The target, a bacterial ABM domain-containing protein: MDNTGKRKSLYKGQPGVVLKMQAKEGKGDELFEVATDLHYNGDVDGPVDWVLCRTKNNPDVLWAFEFYKDDASFERHYSNPAMDEGHQRILDLLGEMPMRADVEIVSSDKTDR

The starting binder, an antibody Fv: VH: EVQLVESGGGLVQPGGSLRLSCAASGFTFSDYPMSWVRQAPGKGLEWVSVIRKGGSTYYADSVKGRFTISRHNSKNTLYLQMNSLRAEDTAVYYCARLTFSSGVWGQGTTVTVSS VL: DIVMTQSPSFLSASVGDRVTITCRASQGISMKLAWYQQKPGKAPKLLIYAANFPKSGVPSRFSGSGSGTEFTLTISSLQPEDFATYYCQQRDLSSPWTFGQGTKLEIK

In silico complex, binder last:
């Protein structure tokens, strides 16, 4: 929270996860749909700043950039059973192991300005 | 902090009954599926039962018809009613909160079925 | 029920060794697999979920891989505190979350 009580966005040190997910051939649209639904309707402790992208010219590869309110929200999200069905459906759509990096914000134009 | 504390274990004769309890704290108990997992002396882990948020229950074939999982959400307590006990039910019984990405376990309570 | 089979059941190794434990599912489970560590007299501790996602605080020497029916847990450089019994658990929501029989890892 900043000094006005509003949630800070993309702040230095904000915890996040970067994922690259390769869908099974032709399942990219379904993967995107499930992932989008989980971000809008899944969890109050889920990512508060997020972007879902596709690799250009490959509709079966999804990139997720997800940043959480704080470390406590991150931990609660990754123990929340309401996410279980959605997460398992994501895995059913993957053709290979996803790449995952746990990250933190170093800089953004939201906090540098 | 999430904590699970089992109780109610003991010595019982074959054919007898026993009720295990698991006191939960540090989380919204009613939102979580809860499980029982057992481990016979010197043996591996065996899943026993789960009760889901909506109250649906599932059992391992080895205990189906004899064991009943239940929960009392306002008391934050999980139960396992064990009837028609057999020697092969002898084990440490763990209460566990298992979700897709997490697992929290109690320290277990020991059940010994012996004549 | 989905049967989980681990190999080896017993493994003897030295500090610093690279160790690999295998888990096989009787039917495809995608990446819905967890790995646990259990020390004598203690409850199991979750190391890895979704086949290759380590839990917070798990040392980087632990890694998982696999999909479908074949999975591995690898410890890249064995430490004294890693001597324990390891279990896989399948976590397909459509079935009981069954365990493998375990792999006991002992010091050589």
């Amino acid at each position: 929270m900043d000094n006005t009580g509003k949630r800070k966005s993309l702040y230095k040190g904000q915890p996040g996860v970067v994922l690259k997910m390769q869908a099974k051939e032709g399942k990219g649209d379904e993967l995107f749909e499930v992932a989008t639904d989980l971000h809008y309707n899944g969890d109050v402790d889920g990512p508060v700043d997020w972007v879902l992208c596709r690799t250009k010219n490959n509709p079966d590869v999804l990139w997720a950039f997800e940043f959480y309110k704080d470390d406590a929200s991150f931990e609660r999200h990754y123990s929340n059973p309401a996410m279980d069905e959605g997460h398992q459906r994501i895995l059913d759509l993957l053709g290979e192991m996803p790449m995952r990096a746990d990250v933190e914000i170093v800089s953004s134009d939201k906090t540098d300005r | 902090e999430v904590q699970l504390v089992e109780s109610g274990g003991g010595l019982v004769q074959p054919g007898g009954s026993l009720r295990l309890s698991c006191a939960a704290s540090g989380f919204t108990f009613s939102d979580y599926p809860m499980s029982w997992v057992r481990q016979a002396p010197g043996k591996g882990l065996e899943w026993v039962s789960v009760i889901r948020k909506g109250g649906s229950t599932y059992y391992a074939d080895s205990v189906k018809g004899r064991f009943t999982i239940s929960r009392h959400n306002s008391k934050n307590t999980l139960y396992l009613q064990m009837n028609s006990l057999r020697a092969e039910d002898t084990a440490v019984y763990y209460c566990a909160r298992l979700t897709f990405s997490s697992g929290v376990w109690g320290q277990g309570t020991t059940v010994t079925v012996s004549s | 029920d989905i049967v989980m089979t681990q190999s080896p059941s017993f493994l003897s190794a030295s500090v610093g060794d690279r160790v690999t434990i295998t888990c096989r599912a009787s039917q495809g489970i995608s990446m819905k697999l967890a790995w646990y560590q259990q020390k004598p007299g203690k409850a199991p501790k979750l190391l890895i979920y979704a086949a290759n996602f380590p839990k917070s605080g798990v040392p980087s020497r632990f890694s998982g891989s696999g999909s479908g029916t074949e999975f591995t847990l690898t410890i890249s450089s064995l430490q004294p505190e890693d001597f324990a019994t390891y279990y896989c658990q399948q976590r397909d929501l459509s079935s009981p979350w069954t365990f493998g029989q375990g792999t006991k890892l002992e010091i050589k």

The site lay mainly along a largely helical stretch of the target from Tyr78 to Asp92 and the following loop through Met97 and Pro98, with Leu19 and Arg100 contributed by strands. The antibody's heavy chain covered Tyr78, Ser79 and Pro81, its light chain covered the loop and strand residues, and both met the helix around Gln88 and Leu91.

Residues are numbered sequentially along each chain, without a standard antibody scheme. All structures and effects described here are a model's predictions, plausible but untested by experiment. Each round started from the best design so far, called the parent.

## Round 1: Light-chain Y49Q and L93R

Light-chain Tyr49, in the framework, hydrogen-bonded to target Arg100. Light-chain Leu93, in CDR-L3, rested against target Asp84, Glu85 and Gln88, and its backbone hydrogen-bonded to Gln88. Together, Y49Q and L93R left the predicted hold on the target far looser than the parent's, and both were dropped.

The model could not place the variant reliably, so its contacts were unknown. Arginine might seem a natural partner for the nearby acidic residues, but any such attraction was apparently too little to rescue this pair.

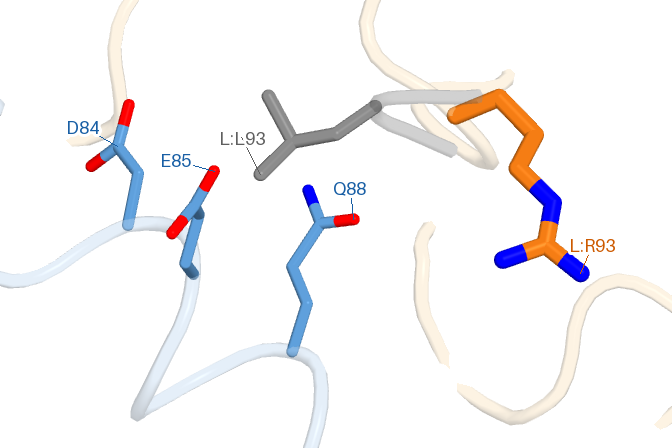
Light-chain L93R is overlaid on the parent's pose, with the old side chain gray, the new one orange, and target Asp84, Glu85 and Gln88 blue. Throughout, dashed lines are the polar contacts of just the one model drawn; the text counts only contacts that most of the models share.

## Round 2: Heavy-chain F100L and light-chain D92W

Heavy-chain Phe100, in CDR-H3, lay against target Asp84, His87, Gln88 and Leu91, and its backbone hydrogen-bonded to Asp84. Light-chain Asp92, in CDR-L3, only grazed target Gln88. For predicted binding, F100L with D92W was very harmful, and the parent stayed.

No dependable pose emerged. Leucine may have covered the helix less well than a flat ring, or tryptophan may have crowded the interface.

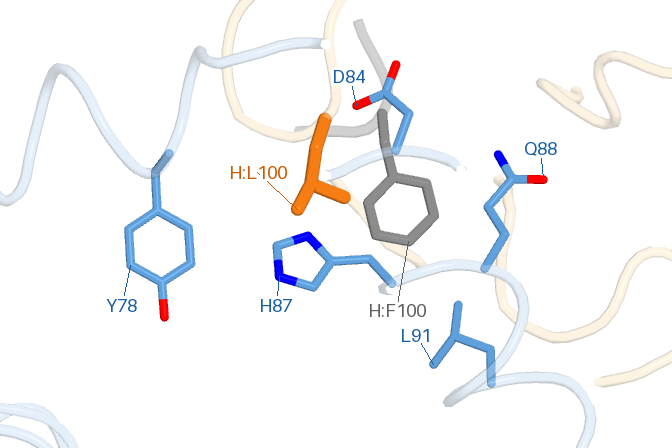
Heavy-chain F100L is overlaid on the parent's pose beside target Asp84, His87, Gln88 and Leu91.

## Round 3: Light-chain L93S

This change put a small polar side chain where light-chain Leu93 had touched target Asp84, Glu85 and Gln88. Relative to the parent, L93S made the modelled interaction much weaker, and it was discarded.

The variant's position on the target was uncertain. Even charged and polar residues offer carbon stems for a leucine to lean on, and serine was probably too short to cover them.

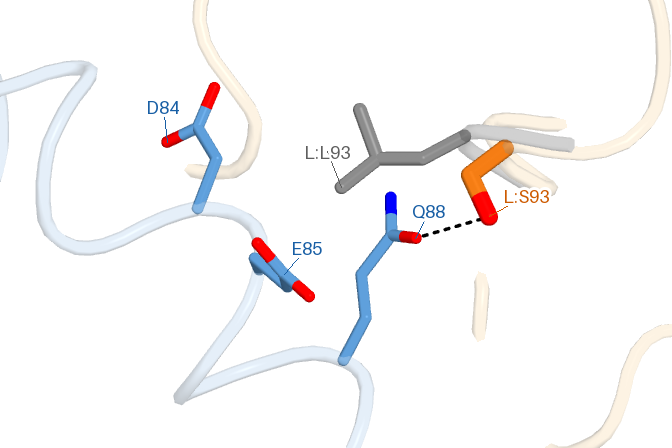
Light-chain L93S is shown with target Asp84, Glu85 and Gln88.

## Round 4: Light-chain K55I and L93H

Light-chain Lys55, in CDR-L2, brushed target Tyr78, while light-chain Leu93 covered target Asp84, Glu85 and Gln88. In simulations of the complex, the variant with K55I and L93H was predicted to bind less favorably than the parent, which was retained.

Ile55 made no lasting contact. His93 kept the backbone hydrogen bond and packing with Gln88 and added another hydrogen bond to it, but no longer lay against Asp84 or Glu85. The added bond may have been worth less than the lost packing, although K55I could also have contributed.

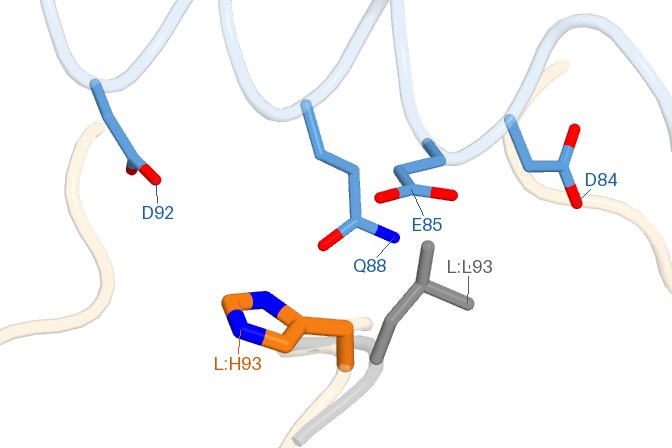
Light-chain L93H is shown with target Asp84, Glu85, Gln88 and Asp92.

## Round 5: Light-chain S30D and L93S

Light-chain Ser30, in CDR-L1, hydrogen-bonded to the backbone of target Leu91, and light-chain Leu93 sat on the helix around Gln88. S30D with L93S left the computed grip far looser than the parent's, and neither was kept.

The model gave no trustworthy arrangement. Aspartate might have been repelled by target Asp92, but L93S had caused a large predicted loss alone, so little could be learned about S30D.

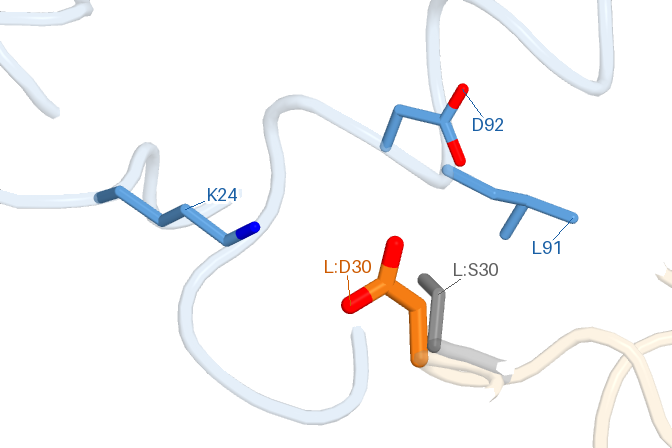
Light-chain S30D is shown with target Lys24, Leu91 and Asp92.

## Round 6: Light-chain Y49W

This change enlarged the ring of light-chain Tyr49, the framework residue that hydrogen-bonded to target Arg100. For predicted binding, Y49W was beneficial, and the variant became the parent.

Trp49 gave up the bond to Arg100 and settled against target Tyr78. Burying aromatic surface probably repaid the loss, since a hydrogen bond near the surface must compete with water.

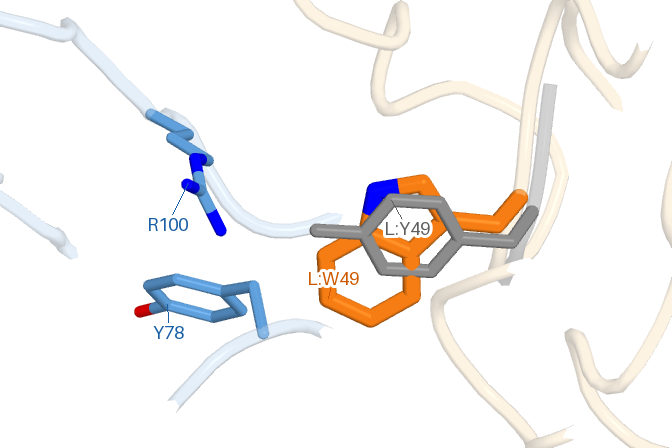
Light-chain Y49W is shown with target Tyr78 and Arg100.

## Round 7: Heavy-chain P33V and S102G

Heavy-chain Pro33, in CDR-H1, touched target Pro81, and heavy-chain Ser102, in CDR-H3, touched target Ser79. Compared with the parent, P33V and S102G made the predicted interaction much weaker, and both were rejected.

The new contacts could not be established. Removing a proline and introducing a glycine both tend to free the backbone, so the loops may have lost their shape, though neither change was tested alone.

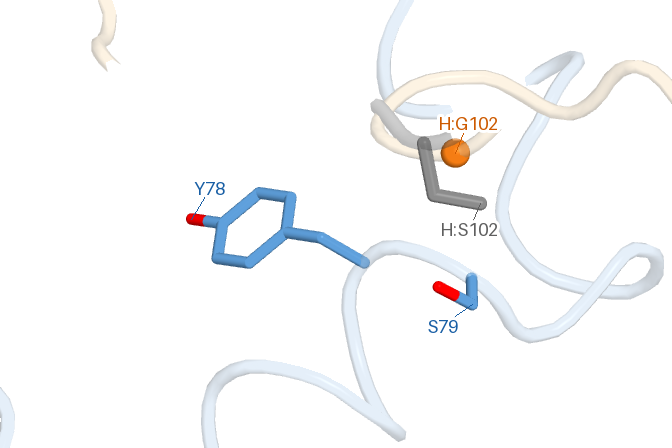
Heavy-chain S102G is shown with target Tyr78 and Ser79.

## Round 8: Light-chain S30N

Asparagine replaced light-chain Ser30, which had hydrogen-bonded to the backbone of target Leu91. The S30N variant was computed to bind about as favorably as the parent, so serine stayed.

Asn30 instead touched target Asp92 and hydrogen-bonded to it. This looked like an even trade between polar contacts.

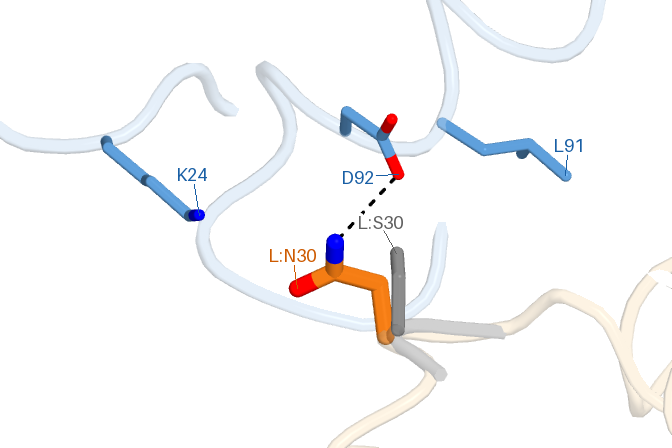
Light-chain S30N is shown with target Lys24, Leu91 and Asp92.

## Round 9: Heavy-chain S101G and light-chain S30K

Heavy-chain Ser101, in CDR-H3, lay against target Tyr78 and hydrogen-bonded to its backbone, much as light-chain Ser30 bonded to the backbone of target Leu91. S101G with S30K left the modelled hold far looser, and the parent stood.

The model found no convincing placement. Glycine has no hydroxyl and lysine is much longer than serine, so either backbone contact might have been lost.

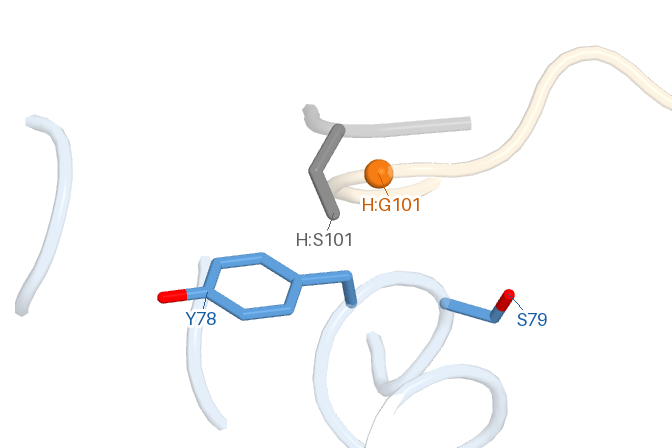
Heavy-chain S101G is overlaid on the parent's pose beside target Tyr78 and Ser79.

## Round 10: Heavy-chain F100W

This change enlarged heavy-chain Phe100, which sat among target Asp84, His87, Gln88 and Leu91. For computed binding, F100W was severely harmful, and phenylalanine was retained.

There was no reliable pose to inspect. The likeliest explanation was a space that fitted phenylalanine closely and could not accept a larger ring system.

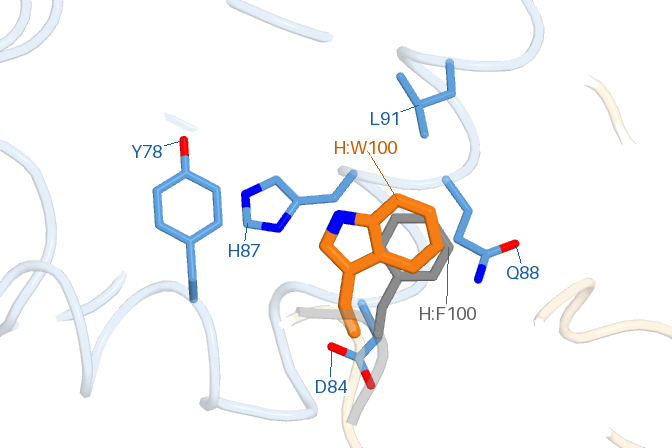
Heavy-chain F100W is shown with target Asp84, His87, Gln88 and Leu91.

## Round 11: Heavy-chain D31K and light-chain M31F

Heavy-chain Asp31, in CDR-H1, scarcely reached target Pro81. Light-chain Met31, in CDR-L1, rested on target Leu91, Met97 and Pro98. Relative to the parent, D31K and M31F made the predicted interaction stronger, and both were carried forward.

Light-chain Phe31 kept methionine's partners and added target Leu94 and Glu96, while heavy-chain Lys31 remained at the fringe. Elsewhere, heavy-chain Thr99 lost a hydrogen bond to the backbone of target Ser79. Fuller coverage of the largely hydrophobic loop was a plausible source of the gain, but the charge reversal could also have helped.

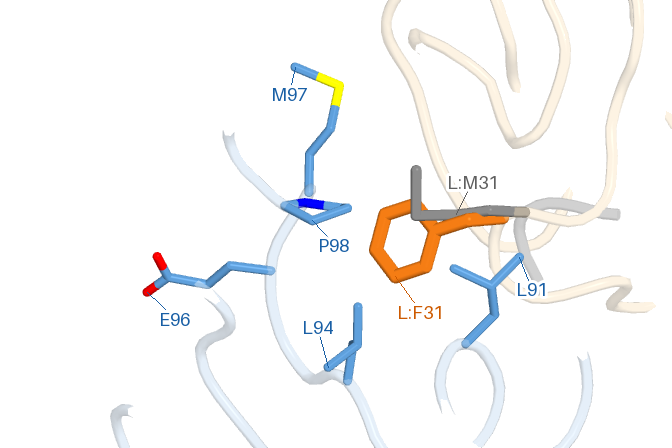
Light-chain M31F is shown with target Leu91, Leu94, Glu96, Met97 and Pro98.

## Round 12: Light-chain L93S

In the new parent, light-chain Leu93 still covered target Asp84, Glu85 and Gln88. When the complex was simulated, the L93S variant was predicted to bind far less favorably than this parent and was set aside.

Its placement was again unresolved. The gains elsewhere had apparently not made leucine's packing dispensable.

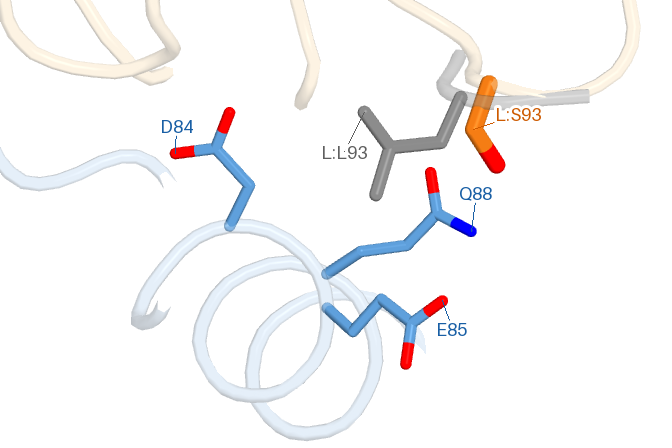
Light-chain L93S is overlaid on the parent's pose beside target Asp84, Glu85 and Gln88.

## Round 13: Light-chain W49E

Glutamate replaced light-chain Trp49, which leaned on target Tyr78. W49E left the expected hold much looser than the parent's, so tryptophan stayed.

The model settled on no clear pose. A salt bridge to target Arg100 was conceivable, but losing the aromatic surface and putting a charge in its place probably cost more.

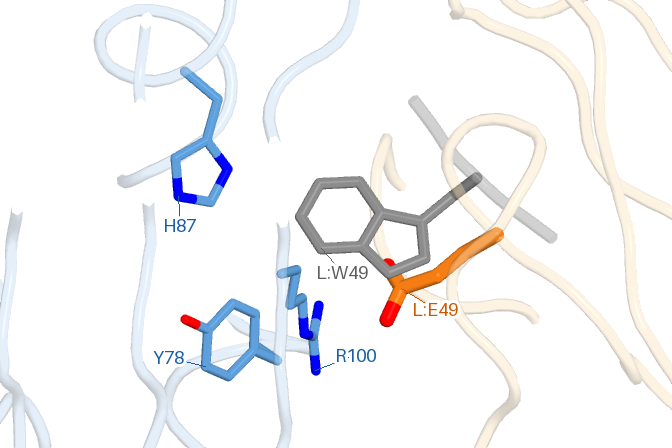
Light-chain W49E is shown with target Tyr78, His87 and Arg100.

## Round 14: Light-chain A51V

Light-chain Ala51, in CDR-L2, had no consistent contact with the target. For modelled binding, A51V was beneficial, and it joined the parent.

Val51 reached target Met97. Its extra methyl groups likely filled a small gap beside that hydrophobic side chain.

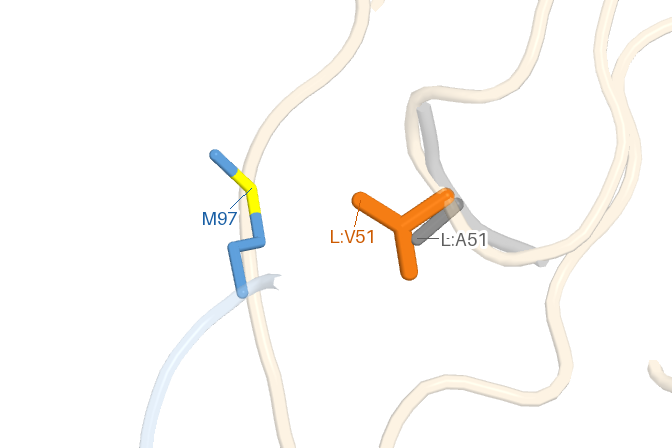
Light-chain A51V is shown with target Met97.

## Round 15: Heavy-chain R97E and light-chain N52K

Heavy-chain Arg97, in CDR-H3, only skimmed target Ser79. Light-chain Asn52, in CDR-L2, touched target Met97 and hydrogen-bonded to the backbone of Pro98. Relative to the parent, R97E and N52K made the computed interaction far weaker, and neither was adopted.

The pose was too uncertain to explain the loss. Lysine may have broken the backbone bond, or reversing the charge at the base of CDR-H3 may have distorted that loop.

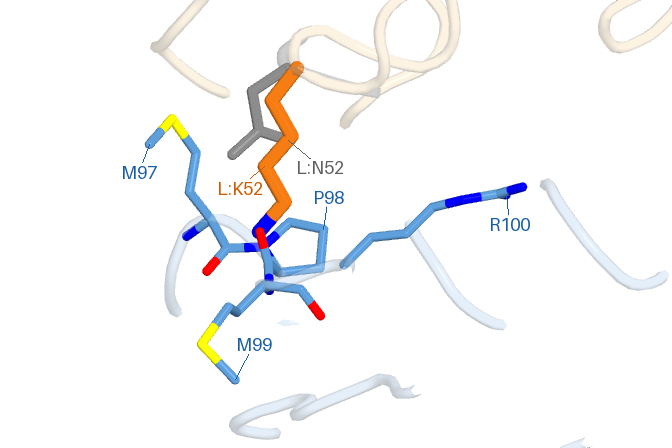
Light-chain N52K is overlaid on the parent's pose beside target Met97, Pro98, Met99 and Arg100.

## The resulting design

The best design carried heavy-chain D31K and light-chain M31F, Y49W and A51V. It was predicted to bind far better than the starting antibody, with a confidently modelled interface.

Its sequence: VH: EVQLVESGGGLVQPGGSLRLSCAASGFTFSKYPMSWVRQAPGKGLEWVSVIRKGGSTYYADSVKGRFTISRHNSKNTLYLQMNSLRAEDTAVYYCARLTFSSGVWGQGTTVTVSS VL: DIVMTQSPSFLSASVGDRVTITCRASQGISFKLAWYQQKPGKAPKLLIWAVNFPKSGVPSRFSGSGSGTEFTLTISSLQPEDFATYYCQQRDLSSPWTFGQGTKLEIK

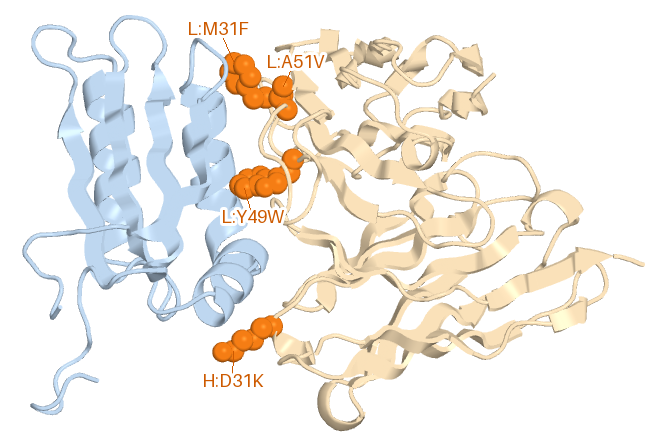
The final complex is shown with the target pale blue, the binder pale orange, and the side chains that differ from the start as orange spheres.

On the target helix around Gln88, the predictions favored closely fitted hydrophobic side chains: heavy-chain Phe100 and light-chain Leu93. Beside target Tyr78 they favored a large aromatic, light-chain Trp49. Around target Met97 they favored more nonpolar coverage, from light-chain Val51 and probably light-chain Phe31, which was tested only alongside heavy-chain D31K.

The favored design also kept heavy-chain Tyr32, Pro33 and Thr99 against target Pro81, and a salt bridge from light-chain Lys32 to target Asp92. Short polar side chains, heavy-chain Ser101 and light-chain Asn52, bonded to the target's backbone, while light-chain position 30 accepted serine or asparagine.

The predictions argued against serine at light-chain position 93, tryptophan at heavy-chain position 100 and glutamate at light-chain position 49. Paired changes suggested, less certainly, avoiding glycine at the CDR-H3 contact serines and new charges in place of existing hydrogen bonds. Overall, they favored extending hydrophobic contact on either side of the central helix while preserving the fit on the helix itself.